A nanobody against a bacterial large polyvalent protein-associated domain

The surface covered by this nanobody was mostly helical, with a glutamate set among hydrophobic side chains, an asparagine farther along the same helix, and the amino terminus to one side. It belonged to a bacterial large polyvalent protein-associated domain-containing protein. All structures and binding effects described here were predicted by computation, and none was measured.

Target sequence: MDDILNKDERFRYMLLDRMRTDCEYYLGNGGRNARELWAGDEQLQIEYMVALYNSFDEDSKPQWLTLDEIYEFKELMCDNSYK

Starting nanobody: EVQLLESGGGLVQAGDSLRLSCAASGRTDIIAVSGWFRQAPGKEREFVAAIYLLSGFTYYADSVKGRFTISRDNAKNTVYLQMNSLKPEDTAIYYCAAITWKGLTISTKESDYAYWGQGTQVTVSS

A model of the two together, with the target as the first chain:
């Protein structure tokens, strides 16, 4: 986890966008298969995405993803009590 | 908003085990990471262990790897530190600390922790 936050800004944008796309696929045609997620696990995926989002200064936050949208992914993907 | 309360500290002999608890209250839904720090007399406070509350992912300071185990019970809003094979150098005040989702990063630095308990004393006699 720590090494992805040390990558340059362009890499971190690309990874966060990839992870967002993975979540959309997971919830749609990916059939909720955790292997389709970059992190391989729903809970880790969310933790990585939040940490990556927070790694950007306020003026550098991606315009295509908000923290609230990541929380929505968390709600949709991580209810492991009654799958 | 968030209150953290440690318990379980005490006086033990070298080689003994002890389990610390950290109960969270208030707006516990905002907590993403719970961790333990310790401060020995005359030393700076140092990182011990942390757990990501959603995934259960853990990491430890090198000095405690293999001896200490951090765990969580999310239903009780409680985090535990199981300390085995205790040594006199483990003597310290142990603090529970938390990082919120808004501040989430991967960190062993105490400056990234937003909420702190009052501490519980652990003393290991030789």
């Amino acid at each position: 986890m720590d090494d992805i936050l040390n990558k340059d800004e362009r890499f971190r944008y690309m990874l966060l966008d990839r992870m967002r796309t993975d979540c959309e696929y997971y919830l749609g045609n990916g059939g909720r298969n955790a292997r389709e997620l970059w992190a391989g696990d729903e809970q880790l995926q969310i933790e990585y995405m939040v940490a990556l989002y927070n790694s950007f200064d306020e003026d550098s936050k991606p315009q295509w993803l908000t923290l609230d949208e990541i929380y929505e992914f968390k709600e949709l993907m991580c209810d492991n009590s009654y799958k | 908003e968030v209150q953290l309360l440690e318990s379980g500290g005490g006086l033990v002999q070298a080689g003994d085990s002890l389990r610390l608890s950290c109960a969270a209250s208030g707006r516990t839904d905002i907590i993403a990471v719970s961790g333990w720090f310790r401060q020995a007399p005359g030393k700076e406070r140092e990182f011990v262990a942390a757990i990501y509350l959603l995934s259960g992912f853990t990491y430890y300071a090198d000095s405690v790897k293999g001896r200490f185990t951090i765990s969580r019970d999310n239903a009780k809003n409680t985090v535990y530190l199981q300390m085995n094979s205790l040594k006199p150098e483990d003597t310290a005040i142990y603090y529970c600390a938390a990082i919120t989702w808004k501040g989430l990063t991967i960190s062993t630095k105490e400056s990234d922790y937003a909420y702190w308990g009052q501490g519980t004393q652990v003393t290991v006699s030789s």

Numbering runs sequentially along each chain, without an antibody scheme. In the binder's CDR2 loop, Y52, L54 and S55 gathered around target E47, and F57 lay against target L44. In CDR3, the backbones of W101, K102 and L104 hydrogen-bonded to target N54, while I106 met the target's amino terminus. Each variant was made from, and compared with, the best binder so far, called the parent.

The first variant combined Y to K at position 52, L to T at position 53 and S to L at position 55. Y52 had touched target M1 and E47, and L53 had grazed E47. S55 had rested on target Q43 and L44 and hydrogen-bonded to E47 through both backbone and side chain. Predicted affinity decreased, and no reliable binding arrangement emerged. Losing the serine hydroxyl may have mattered, but the three effects could not be separated.

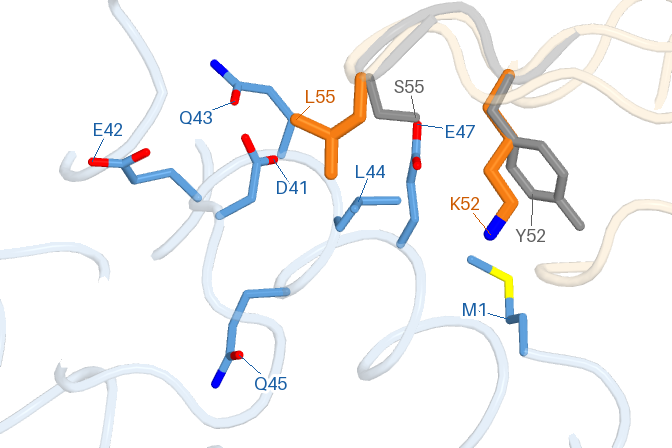
S to L at position 55 and Y to K at position 52 are laid onto the parent's pose near target M1, L44 and E47, with old side chains gray, new ones orange and target residues blue. The close-ups each come from a single predicted structure, whose polar contacts are dashed; some don't hold up in repeat predictions, and the text doesn't count them.

K to H at position 102 changed a CDR3 residue whose backbone bonded to target N54. The substitution was predicted to be harmful, and the binder's placement became uncertain. Histidine offers the same backbone groups as lysine, so that contact did not explain the result.

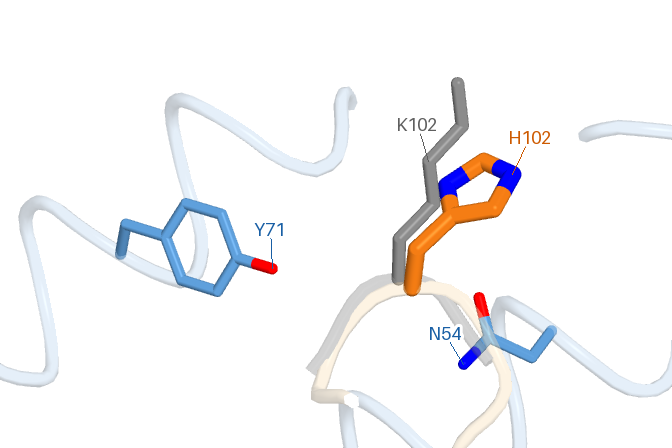
K to H at position 102 is shown with target N54 and Y71.

Next door, G to D at position 103 put an acidic side chain where glycine had only brushed target N54. Predicted affinity increased greatly, and this variant became the parent. D103 still made little contact with that asparagine, but binder I106 gained a contact with target I4. Aspartate is less flexible than glycine and suits many turns, so it may have steadied CDR3 in a useful shape.

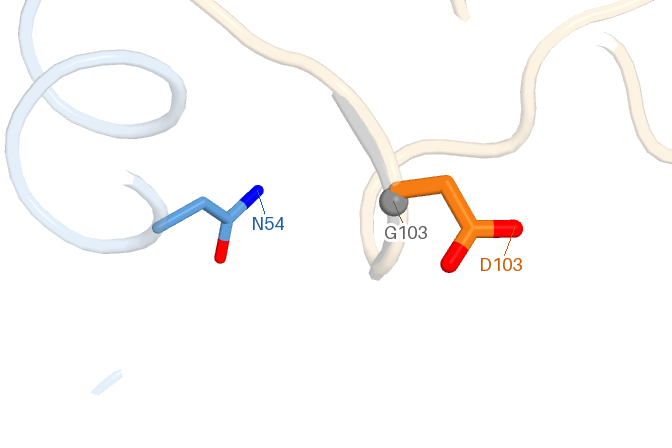
G to D at position 103 is shown beside target N54.

Y to F at position 52 removed the hydroxyl from a ring that, in this parent, lay against target E47. It was predicted to be helpful and was carried forward. F52 touched both M1 and E47 of the target, and binder F57 also reached M1. Elsewhere, binder L54, W101 and I106 lost contact with target C78, I46 and I4, respectively. A less polar ring plausibly made a better neighbor for the methionine.

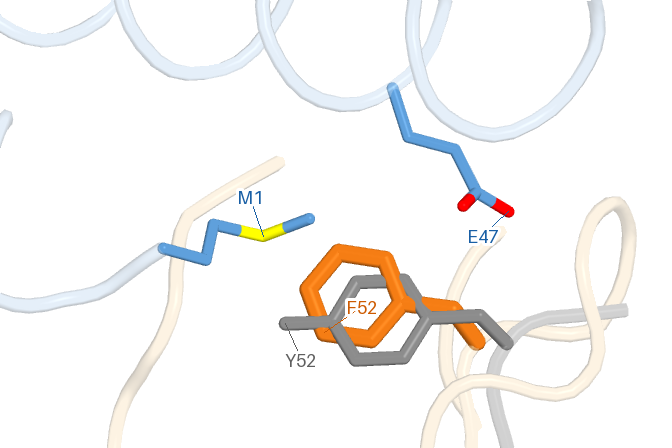
Y to F at position 52 is shown with target M1 and E47.

Three substitutions then came together: S to Q at position 55, L to F at position 104 and I to L at position 106. S55 had bonded to target E47, L104 had covered target E47, V50 and A51, and I106 had met target M1, D2 and L5. A large decrease in predicted affinity followed, with no dependable model of the complex. The larger side chains at 55 and 104 may have crowded the central helix, though neither was tested alone.

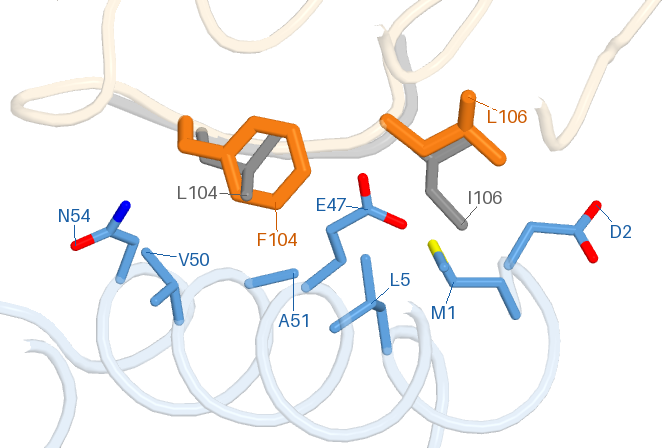
L to F at position 104 and I to L at position 106 are laid onto the parent's pose near target M1, L5, E47 and V50.

Another variant joined L to I at position 53, S to A at position 55 and L to R at position 104. All three old residues had bordered target E47, L53 only marginally. The set was predicted to be very harmful, and its contacts could not be assigned. Alanine lacks the hydroxyl that bonded to the glutamate, and arginine would bring charge toward target V50 and A51, so either could have contributed.

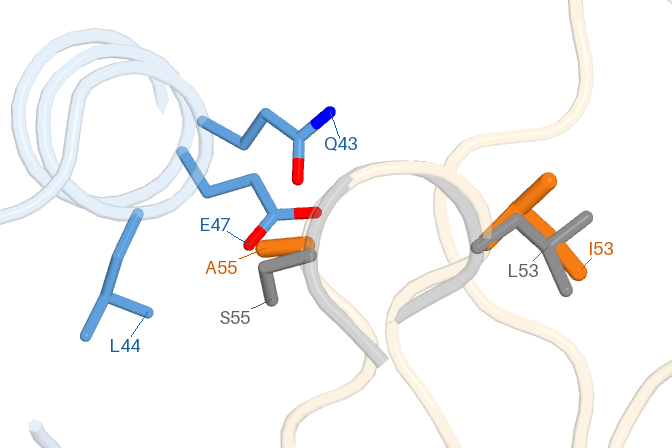
S to A at position 55 and L to I at position 53 are laid onto the parent's pose near target Q43, L44 and E47.

T to H at position 108 altered a CDR3 residue with no lasting contact with the target. Predicted affinity decreased sharply. H108 made no steady contact either, but binder F57 lost target M1, and binder I106 lost target M1 and D2. The effect therefore seemed indirect, passed through the residues that held the target's amino terminus in this parent.

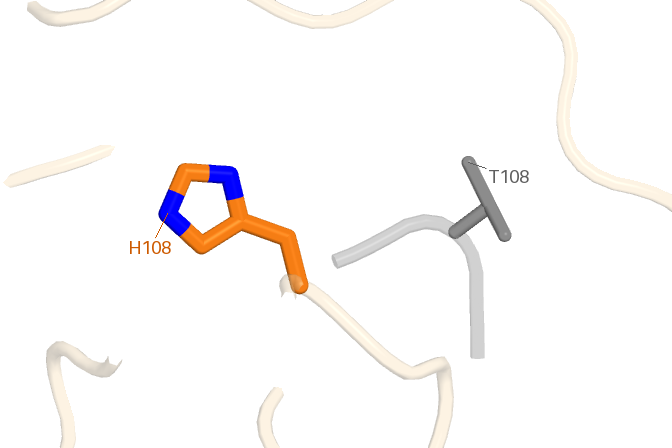
T to H at position 108 is shown with no target residue close enough to draw.

I to T at position 106 placed a smaller, more polar side chain where isoleucine had touched target M1, D2 and L5. This was predicted to be strongly harmful. The binder shifted, T106 merely grazed target A51, and binder F57 and L104 parted from target L44 and E47, respectively. In this parent, the isoleucine apparently helped hold the binder in place.

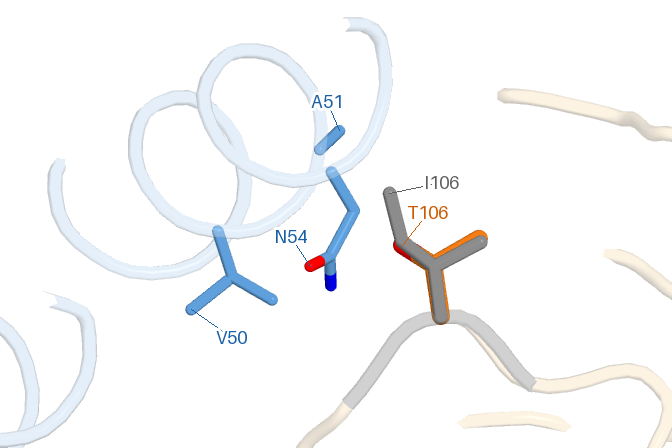
I to T at position 106 is shown in the variant's pose with target V50, A51 and N54.

F to S at position 57 removed the ring that lay on target M1 and L44. Predicted affinity decreased steeply, and the binder could not be placed with confidence. Serine was probably too small and polar to cover those two hydrophobic side chains.

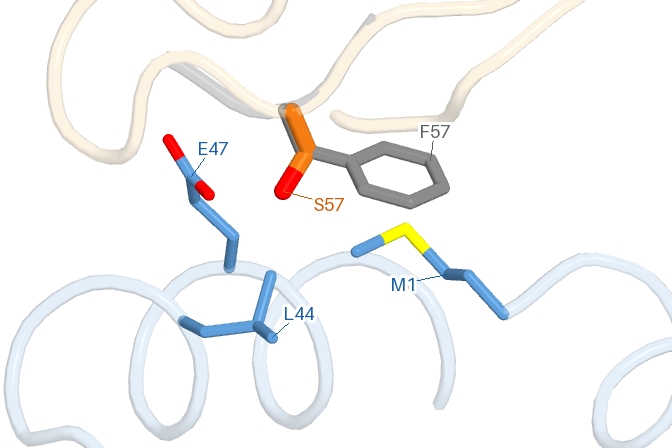
F to S at position 57 is laid onto the parent's pose near target M1, L44 and E47.

D to S at position 103 replaced the aspartate that lightly touched target N54. The result was a large decrease in predicted affinity. S103 had no steady partner on the target, and the binder moved. Since both glycine and serine fared much worse than aspartate, the carboxylate itself may have mattered, through its charge or its influence on the loop. Direct contacts did not explain the preference.

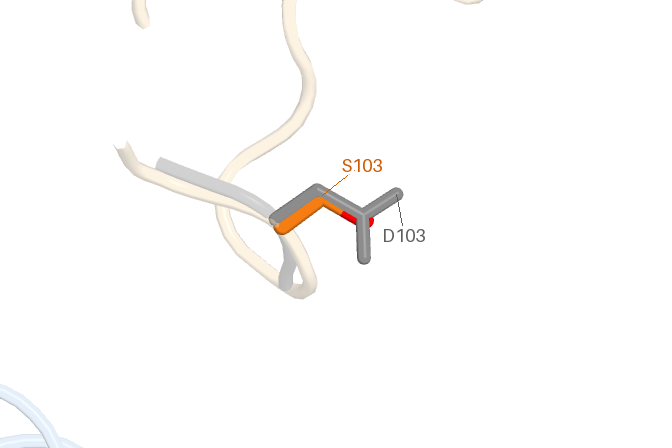
D to S at position 103 is shown with no target residue near enough to draw.

L to H at position 54 changed a binder residue nestled among target Q43, I46, E47 and K74, with its backbone bonded to E47. It was predicted to be very harmful and left the binding geometry unresolved. A flat, polar ring probably fitted poorly into the space that leucine had filled between the helices.

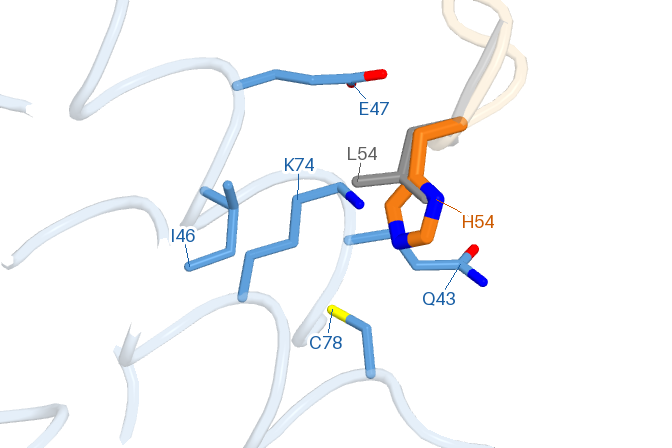
L to H at position 54 is laid onto the parent's pose among target Q43, I46, E47, K74 and C78.

F to I at position 57 exchanged the ring on target M1 and L44 for a branched hydrophobic side chain. Predicted affinity decreased greatly. The binder shifted so that I57 met target D2, Y48 and A51, while binder F52, S55 and I106 lost target M1, L44 and D2, respectively. Hydrophobic character alone was apparently not enough here.

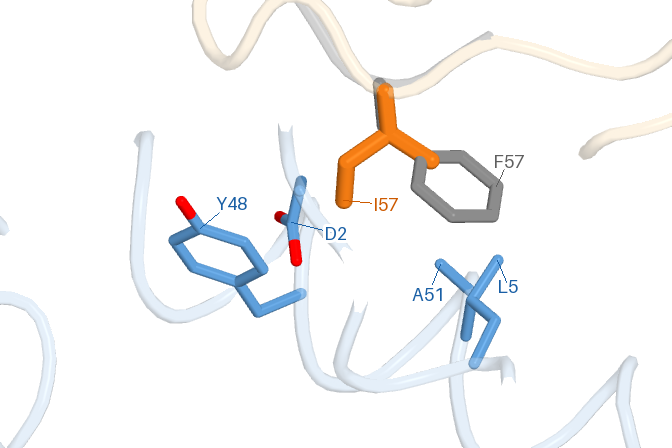
F to I at position 57 is shown in the variant's pose with target D2, L5, Y48 and A51.

F to V at position 57 tried a shorter branched side chain in place of the same ring on target M1 and L44. It too was predicted to be highly harmful. The binder adopted a different pose, with V57 against target L5 and Y48. Taken together, serine, isoleucine and valine suggested that this position needed the reach and flat face of phenylalanine.

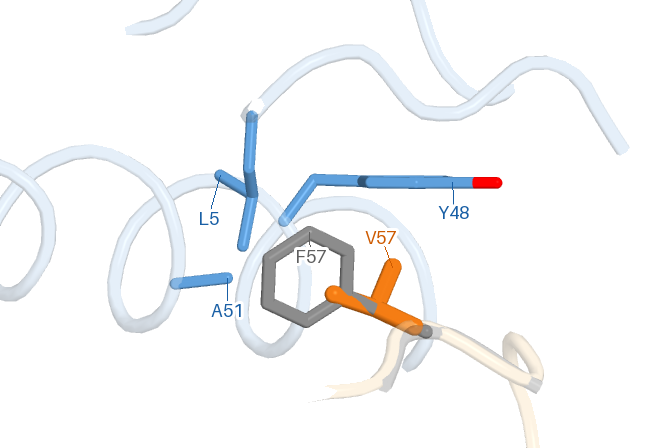
F to V at position 57 is shown in the variant's pose with target L5, Y48 and A51.

The next variant combined Y to D at position 59, I to T at position 106 and T to H at position 108. Y59 in CDR2 and T108 had no steady target contacts, whereas I106 had touched target M1, D2 and L5. Predicted affinity increased, and all three substitutions passed into the new parent. T106 touched target M1 and L5, while D59 and H108 stayed out of steady contact. Two of these substitutions had each been predicted to be very harmful alone, so their effects depended on context. D59 may have compensated, or T106 and H108 may have suited each other, and the contacts did not distinguish these possibilities.

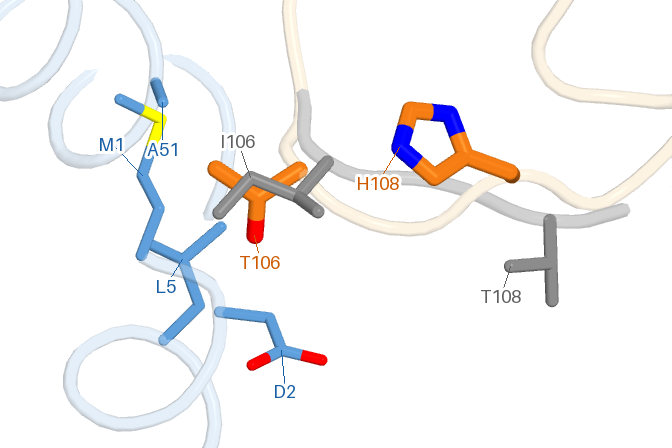
I to T at position 106 and T to H at position 108 are shown with target M1, D2, L5 and A51.

S to G at position 55, F to I at position 57 and L to P at position 104 were then made together. S55 had bonded to target E47, F57 had covered target M1 and L44, and L104 had touched target E47 and V50 while its backbone bonded to N54. Predicted affinity decreased sharply, and no trustworthy pose was found. Proline restricts the backbone and lacks an amide hydrogen, which might have disturbed CDR3, but the lost hydroxyl and ring were also plausible causes.

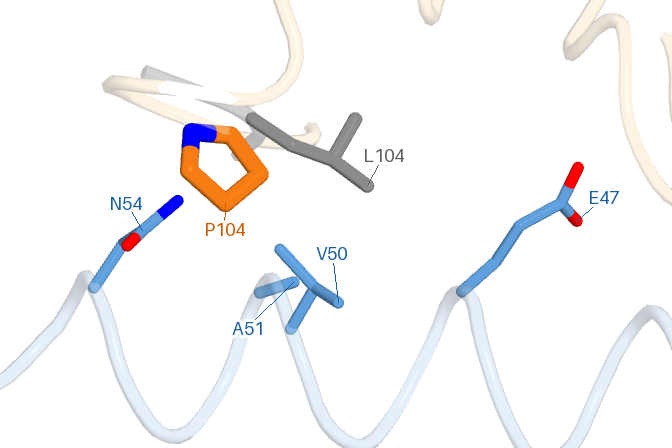
L to P at position 104 is laid onto the parent's pose near target E47, V50, A51 and N54.

L to Y at position 54 introduced a large aromatic side chain where leucine had met target Q43, I46, E47 and K74. The substitution was predicted to be severely harmful, with no clear placement of the binder. As with histidine, a rigid ring bearing a polar group seemed ill suited to this space.

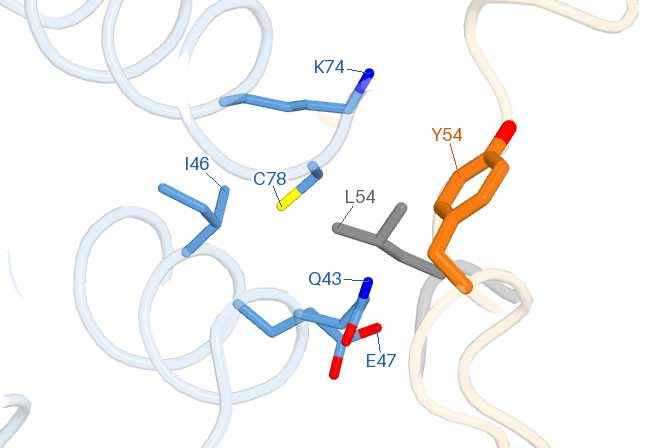
L to Y at position 54 is laid onto the parent's pose among target Q43, I46, E47, K74 and C78.

L to N at position 53 put a polar residue where leucine had only skimmed target E47. Predicted affinity decreased. N53 skimmed the same glutamate, and binder L104 gained a contact with target A51, so the interface offered no clear explanation. The leucine may have helped support CDR2 from within the binder.

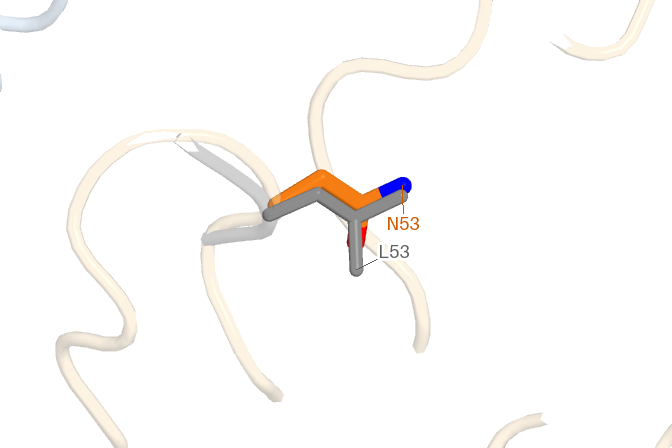
L to N at position 53 is shown with no target residue close enough to draw.

A further variant carried S to Y at position 55, F to I at position 57 and L to Y at position 104. S55 had met target Q43, L44 and E47, F57 had lain on target M1 and L44, and L104 had rested on target E47 and V50. The combination was predicted to be very harmful, and the complex could not be modelled reliably. Two bulky tyrosines may have crowded the helix, although isoleucine at 57 had already caused a large predicted loss by itself in an earlier parent.

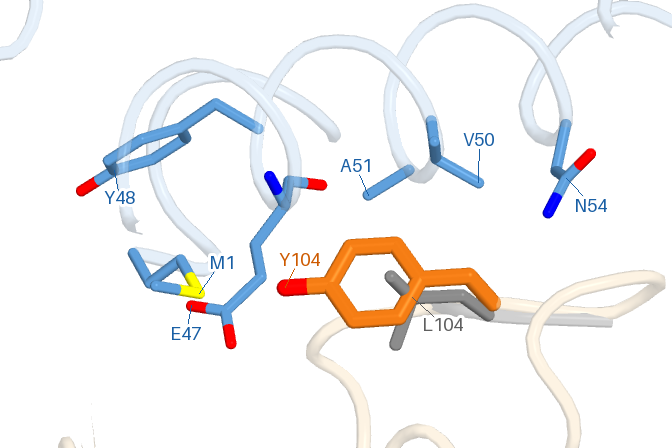
L to Y at position 104 is laid onto the parent's pose near target E47, Y48, V50, A51 and N54.

The best design overall carried Y to F at position 52, Y to D at position 59, G to D at position 103, I to T at position 106 and T to H at position 108. Its predicted affinity was far higher than that of the starting nanobody, and its interface was modelled with confidence.

Final nanobody: EVQLLESGGGLVQAGDSLRLSCAASGRTDIIAVSGWFRQAPGKEREFVAAIFLLSGFTDYADSVKGRFTISRDNAKNTVYLQMNSLKPEDTAIYYCAAITWKDLTTSHKESDYAYWGQGTQVTVSS

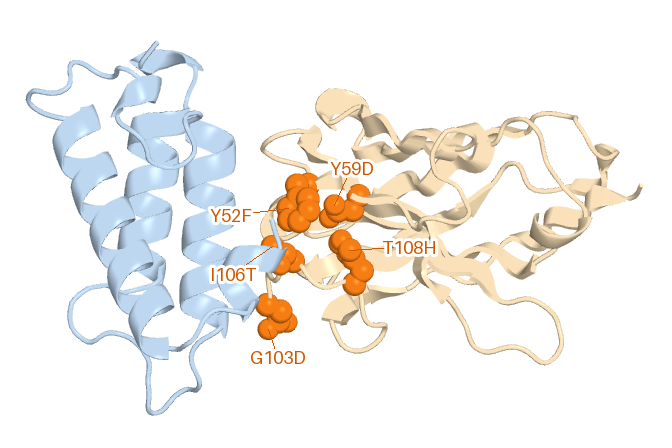
The whole final complex is shown with the target pale blue, the binder pale orange and the side chains that differ from the start as orange spheres.

Against this target, the predictions favored a binder that surrounded target E47 with close packing and hydrogen bonds. In CDR2, that meant phenylalanines at 52 and 57 against target M1, leucine at 54 between the helices, and serine at 55 bonding to the glutamate. In CDR3, W101 spanned target I46, E47, V50, Y71 and K74, L104 lay on target E47 and V50, and the backbones at 101, 102 and 104 held target N54. W101 was never varied, and S55 and L104 were changed only in combinations, so their individual requirements remained less certain.

The predictions also favored leucine at 53, lysine at 102 and especially aspartate at 103, although these binder side chains made little direct contact. They disfavored histidine or tyrosine at 54, smaller side chains at 57, and every combination that replaced S55 or L104. Threonine at 106 and histidine at 108 were favored as a set with aspartate at 59, and neither was favored alone.